Scientist: The target is a gamma-glutamylcyclotransferase family protein from Rubritalea, possibly just one domain of it, and the binder is a 66-residue minibinder.

The target sequence is MFEVFVYGSLRQGASNSFRMAGAELLGPGVVSGRLYRVDWYPGIKLSNDRDDASEVIGEVYRIGDSMMAALDEYEGGEYQKKSVQVRKCENCDQAIVWEYLPATEELELIESGDWMDAESP

The starting binder is QSNFVFDIDMTEADFDAKYEEMLAALGPGASEEEKQAVFFEFLARVGKVKDARLARREARRAQQQQ

A model of the two together, with the target as the first chain:
């Protein structure tokens, strides 16, 4: 079993989709970093700077091997799995996140750190 | 299963709507395994759209470097 932090298109604000797909929602959480618009999907750049207060808003799920493989396929080659500390999550303090690898200086910064604010219908 | 249309130009909202459409097609009595299969199919289809968009972006970049 793995704990994963999702911060983009897989988040479900009003839906139980991850629960219905067999994933256990552990709760909301935040990760230190900056959120960028890559395309119709976002990318996080993780922050190691303790003076950078930027946070990315997301959700932590517990998943098995087949879901992990499916998410790897979904994220694709622009992303790499990293282990990160998760804050403000009652049931989890560490998770795996897909960090966006390419440069972000040409991309739109999502200042709120919350993808739901950027693409909310 | 594969009757749902995934367009290269779909937005995130379009993907969200498509996922809900796929779940609704199972009906109210669907098992957790059936819902999980829909989710896995959805993720695979989205991945293929992301691959197609990346390929188009790389082709456009190559034209600009002539």
């Amino acid at each position: 079993m793995f704990e994963v932090f999702v911060y983009g298109s897989l988040r479900q604000g009003a839906s139980n989709s991850f629960r219905m797909a067999g994933a256990e929602l552990l709760g909301p959480g935040v990760v230190s970093g900056r959120l960028y618009r890559v395309d119709w999907y976002p990318g996080i750049k993780l922050s190691n700077d303790r003076d950078d207060a930027s946070e990315v808003i997301g959700e932590v799920y517990r998943i098995g091997d087949s879901m992990m493989a499916a998410l790897d396929e979904y994220e694709g080659g622009e992303y790499q799995k990293k282990s990160v500390q998760v804050r403000k999550c009652e049931n989890c303090d560490q998770a795996i996140v897909w960090e966006y690898l390419p440069a972000t200086e040409e991309l739109e910064l999502i200042e709120s750190g919350d993808w739901m604010d950027a693409e909310s219908p | 299963q594969s009757n749902f249309v995934f367009d290269i130009d779909m937005t995130e909202a379009d993907f969200d709507a498509k996922y809900e459409e796929m779940l609704a097609a199972l009906g109210p009595g669907a098992s957790e395994e059936e819902k999980q299969a829909v989710f896995f199919e959805f993720l695979a289809r989205v991945g293929k759209v992301k691959d197609a968009r990346l390929a188009r972006r790389e082709a456009r970049r190559a034209q600009q470097q002539q």

Where do they meet?

Colleague: Two binder helices face a site that includes the target's helical residues S17, A21, M67, A70, Y74 and E75, with D39, W40, Y41 and E78 in loops. Every structure and outcome here is a model's prediction, with nothing measured in a lab.

Scientist: Does K50Y in the binder damage the interface?

Colleague: Yes, binding is predicted to suffer. In helix 2, K50 lies against the target's W40, Y41, Y74 and E75, hydrogen-bonds to the backbone of Y74 and E75, and forms a salt bridge with E75. The variant has no reliable pose, probably because a neutral ring cannot replace lysine's charged tip.

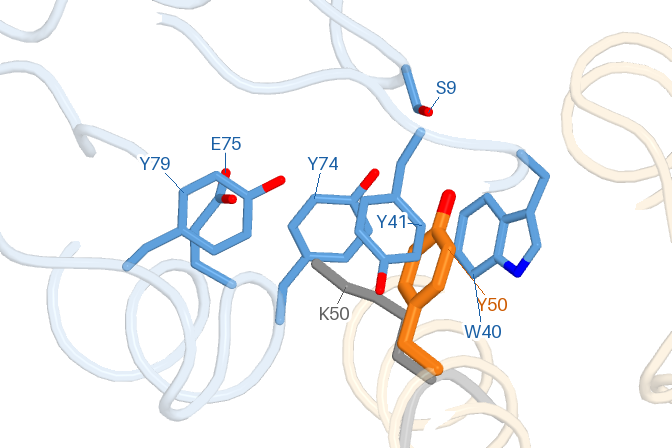
K50Y is overlaid on the earlier pose near the target's W40, Y41, Y74 and E75, with the old side chain gray, the new one orange and target residues blue. In every panel, a dashed line is a polar contact in that particular model; the text counts only contacts that most of the models share.

Scientist: Is the F39E/F40M variant worse at binding than the current lead, our starting design?

Colleague: Yes, it is predicted to be worse. These helix 2 phenylalanines cover a largely nonpolar patch, F39 against the target's F18, A21 and M67, and F40 against S66, M67 and A70. The variant cannot be placed with confidence. Burying a charge may be costly, but neither substitution can be blamed alone.

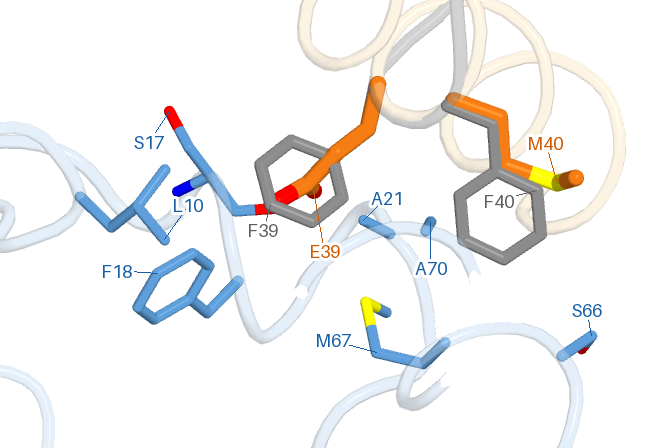
F39E/F40M is overlaid on the earlier pose by the target's F18, A21, S66, M67 and A70.

Scientist: True or false: V46I would boost the binder's affinity.

Colleague: False; predicted affinity stays level. Valine and isoleucine at this helix 2 position both rest on the target's W40 and Y74. The extra carbon finds no new partner, and valine stays.

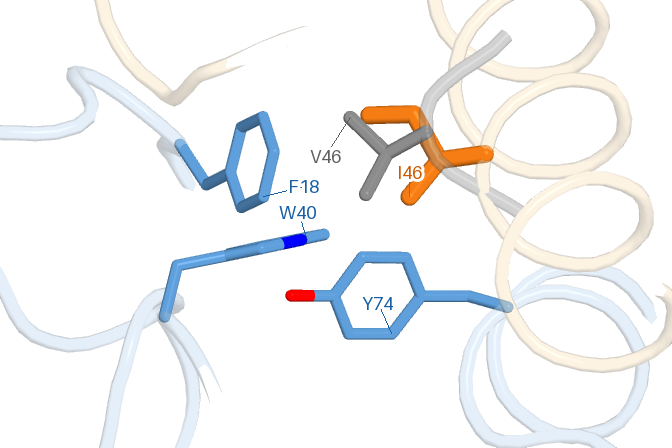
V46I is shown with the target's F18, W40 and Y74.

Scientist: What does Q36A do to the strength of the complex?

Colleague: It weakens it, by prediction. Q36, in helix 2, leans on the target's A21 and hydrogen-bonds to its backbone. Alanine has neither the reach nor the amide, which may be why no dependable pose emerges.

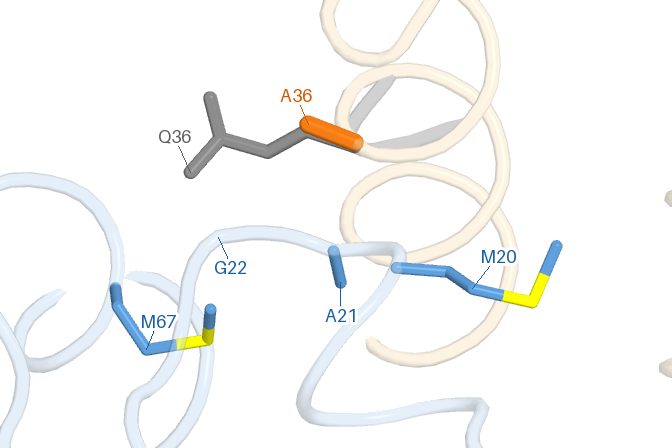
Q36A is overlaid on the earlier pose near the target's M20, A21 and G22.

Scientist: Would the F39L variant bind more weakly than the current lead, or more strongly?

Colleague: More strongly, the model suggests. Where phenylalanine presses on the target's F18, A21 and M67, leucine only grazes F18 and M67, while the binder's A44 gains contact with the target's E73. Perhaps a smaller, still nonpolar side chain lets the helix settle better. F39L is carried forward.

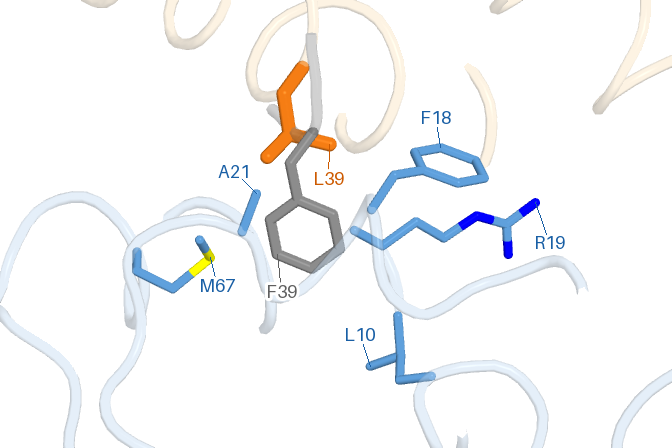
F39L is shown with the target's F18, A21 and M67.

Scientist: If you tried Y19V, what outcome would you anticipate?

Colleague: Essentially no change in predicted binding. In the current lead, Y19 of helix 1 rests on the target's F18, whereas valine just brushes S17. Elsewhere, the binder's E12 gains packing on S9, and Q36 recovers its contact and hydrogen bond with A21, which may offset the lost ring. Tyrosine stays.

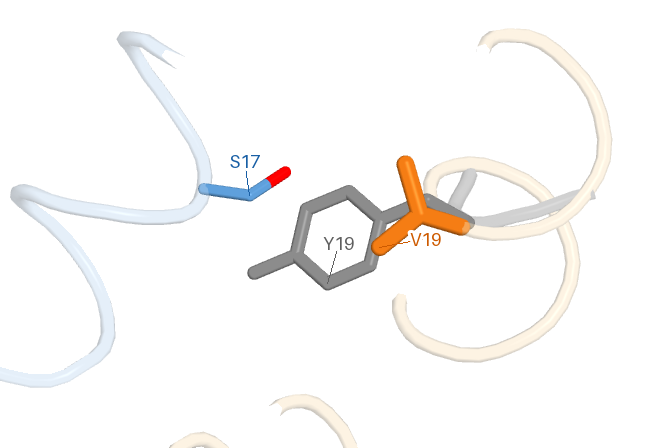
Y19V is shown near the target's S17, with the old binder laid onto the new pose.

Scientist: Can you tell me whether Y19F/F42W harms the interface?

Colleague: No, it is predicted to benefit binding. Position 19 loses its hydroxyl and shifts from the target's F18 to S17. In helix 2, F42 has no consistent partner, but the larger tryptophan reaches the target's Y74. That aromatic contact is a plausible contributor, though the two substitutions are not separated. Both join the current lead.

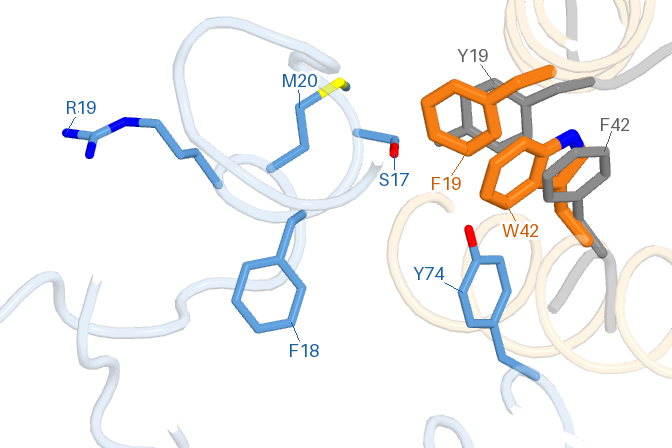
Y19F/F42W is shown with the target's S17, F18 and Y74.

Scientist: Does the E12D variant bind worse than the current lead?

Colleague: No, they are comparable in the predictions. Either acid at this helix 1 position hydrogen-bonds to the target's S9 and touches W40. Aspartate sits near the like charge of the target's E119, while the binder's T11 gains contact with W40. Those effects may cancel, and glutamate stays.

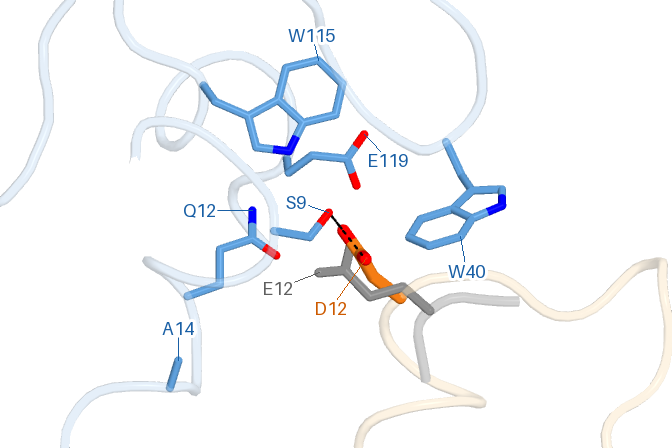
E12D is shown with the target's S9, W40 and E119.

Scientist: True or false: E20Q would raise affinity.

Colleague: False; the computed affinity holds steady. Neither side chain at this helix 1 position makes lasting contact with the target, so removing the charge presumably matters little. It is not kept.

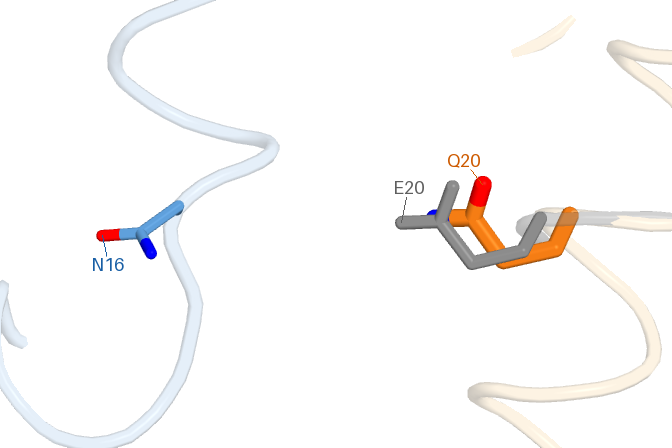
E20Q is shown near the target's N16.

Scientist: How does L43F affect the strength of the complex?

Colleague: It does nothing notable in the model. L43, in helix 2, lies against the target's L71 and Y74. Phenylalanine also reaches M67 and A70, while the binder's E12 loses its hydrogen bond to S9. Wider coverage brings no clear advantage here, so leucine stays.

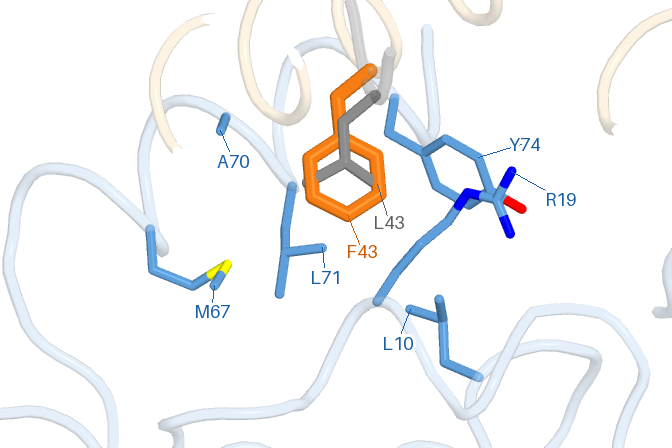
L43F is shown with the target's M67, A70, L71 and Y74.

Scientist: Would the L43M variant bind more weakly or more strongly than the current lead?

Colleague: More strongly, according to the prediction. Methionine likewise adds the target's M67 and A70 to L71 and Y74. The E12 hydrogen bond to S9 goes again, as do K50's packing on E75 and its hydrogen bond to that residue's backbone. The contacts don't explain why methionine outdoes phenylalanine, though a flexible chain may fit this nonpolar surface more comfortably. L43M is carried forward.

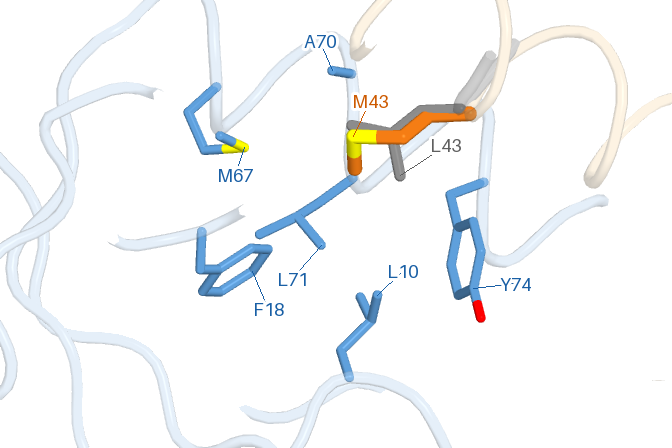
L43M is shown with the target's M67, A70, L71 and Y74.

Scientist: What would you anticipate from F15I?

Colleague: Essentially unchanged binding is expected. Isoleucine, like phenylalanine, sits against the target's W40 from helix 1, so a ring seems unnecessary. The binder's E12 regains its hydrogen bond to S9, K50 packs on Y74, and R57 forms a salt bridge with the target's D39, without a clear net benefit. Phenylalanine stays.

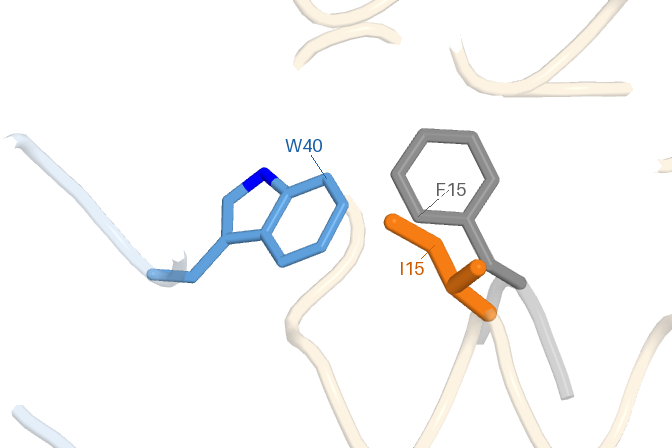
F15I is shown against the target's W40.

Scientist: Does L54F damage the interface?

Colleague: No, the prediction is that it helps binding. L54, further along helix 2, touches the target's E78, and phenylalanine extends to P102 as well. Aromatic rings often pack well against proline, which may contribute. The binder's K50 recovers its packing and backbone hydrogen bond with E75, and R57 pairs with D39, although K35 leaves the target's M20. L54F joins the current lead.

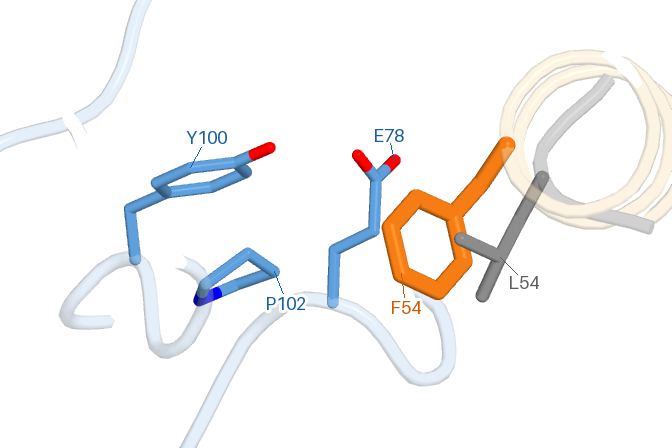
L54F is shown with the target's E78, Y100 and P102.

Scientist: Is the K50L variant worse at binding than the current lead?

Colleague: Yes, far worse in the predictions. Leucine still rests on the target's W40 and Y41, but loses the packing and salt bridge with E75 and the hydrogen bonds to the backbone of Y74 and E75. Nonpolar contact apparently cannot stand in for lysine's amino group.

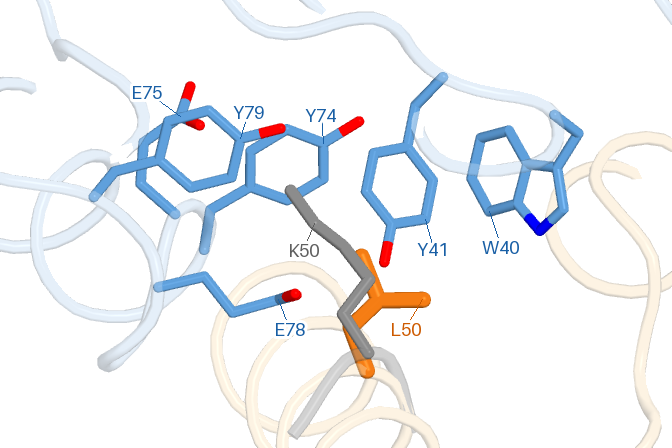
K50L is shown with the target's W40, Y41, Y74 and E75.

Scientist: True or false: V46I would boost affinity in the current lead as it now stands.

Colleague: False; modelled affinity again stays level. Isoleucine keeps valine's contacts with the target's W40 and Y74, while the binder's W42 loses touch with Y74. That loss is tolerated, which cautions against crediting W42 alone for the earlier gain. Valine stays.

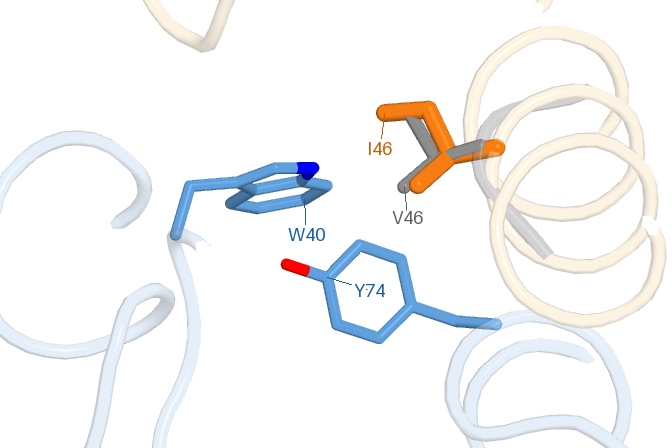
V46I is shown with the target's W40 and Y74.

Scientist: What does F15L do to the strength of the complex?

Colleague: Nothing notable is predicted. Leucine takes over the contact with the target's W40, as isoleucine does, suggesting that several sizeable nonpolar side chains serve here. The current lead is unchanged.

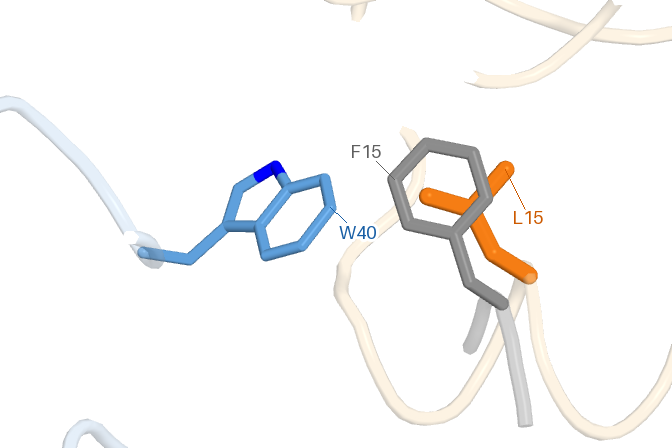
F15L is shown against the target's W40.

Scientist: Would the K50E variant bind more weakly than the current lead, or more strongly?

Colleague: Much more weakly, by prediction. Glutamate keeps only the contact with the target's Y41, losing W40, the backbone hydrogen bonds and the salt bridge. It cannot donate those bonds, and E75 probably repels it. Like tyrosine and leucine, it lacks the positive charge this spot seems to need.

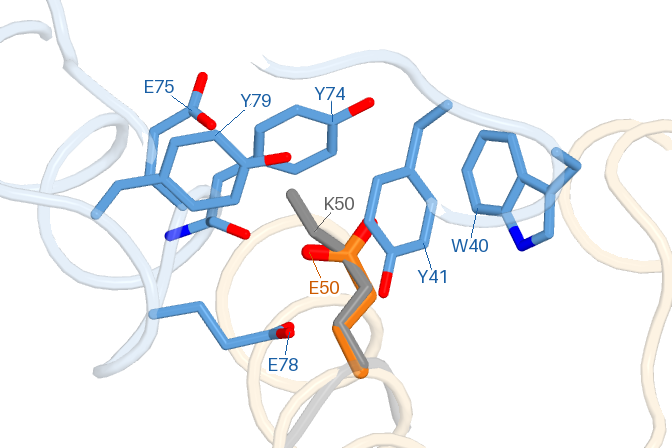
K50E is shown with the target's W40, Y41, Y74, E75 and E78.

Scientist: If you tried F15E, what outcome would you anticipate?

Colleague: A decline in predicted binding. Glutamate still touches the target's W40, and the binder's K35 regains M20, but K50 loses its hydrogen bond to the E75 backbone. Since isoleucine and leucine are tolerated, the likely trouble is a negative charge against the tryptophan's nonpolar surface. Phenylalanine stays.

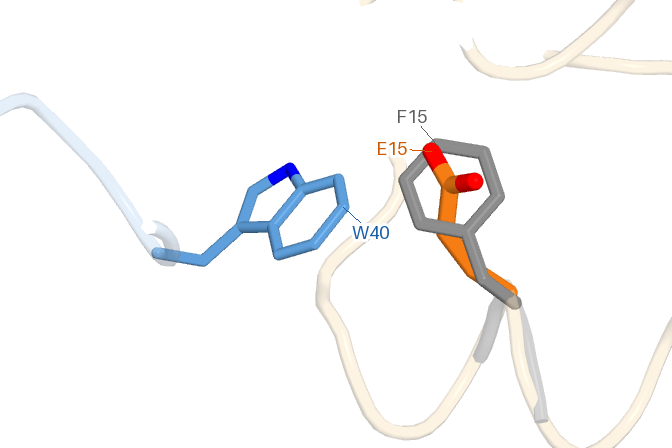
F15E is shown against the target's W40.

Scientist: Which design comes out best overall?

Colleague: The one carrying Y19F/F39L/F42W/L43M/L54F. It is predicted to bind far better than the start, with a confidently modelled interface.

Its sequence is QSNFVFDIDMTEADFDAKFEEMLAALGPGASEEEKQAVLFEWMARVGKVKDARFARREARRAQQQQ

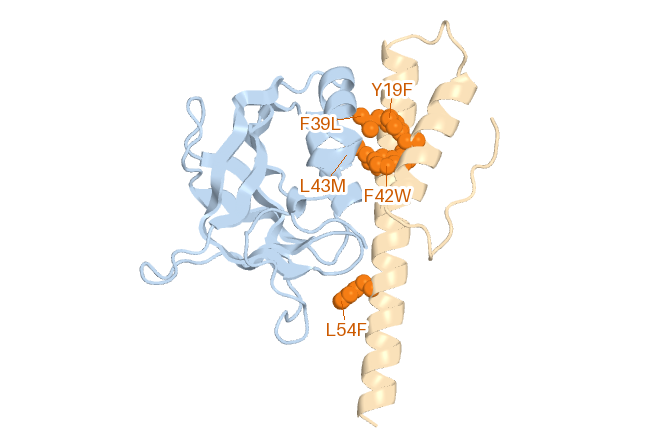
The whole final complex is shown with the target pale blue, the binder pale orange and the side chains that differ from the start as orange spheres.

Scientist: So what does this target want from a binder?

Colleague: Above all, the predictions favor lysine at binder position 50, lying along the target's W40 and Y41 and bonding to E75 and the nearby backbone. They also favor glutamine at 36, reaching the backbone of A21.

Between those polar anchors, they favor nonpolar side chains that fit: leucine over phenylalanine at 39, methionine at 43 across the target's M67, A70, L71 and Y74, and valine or isoleucine at 46. F40 is retained, though never varied alone. Phenylalanine suits 54, beside the target's P102, and F19 and W42 help as a pair. Position 15 accepts phenylalanine, leucine or isoleucine against W40. The binder's R53 and R57 pair with the target's acidic loops, but their contribution is untested.

The predictions argue against replacing K50 with a neutral or acidic residue, trimming Q36 to alanine, putting an acid at 15, or combining glutamate at 39 with methionine at 40. They also warn against choosing a side chain just because it touches more of the target, since at 39 the one with less contact fares better.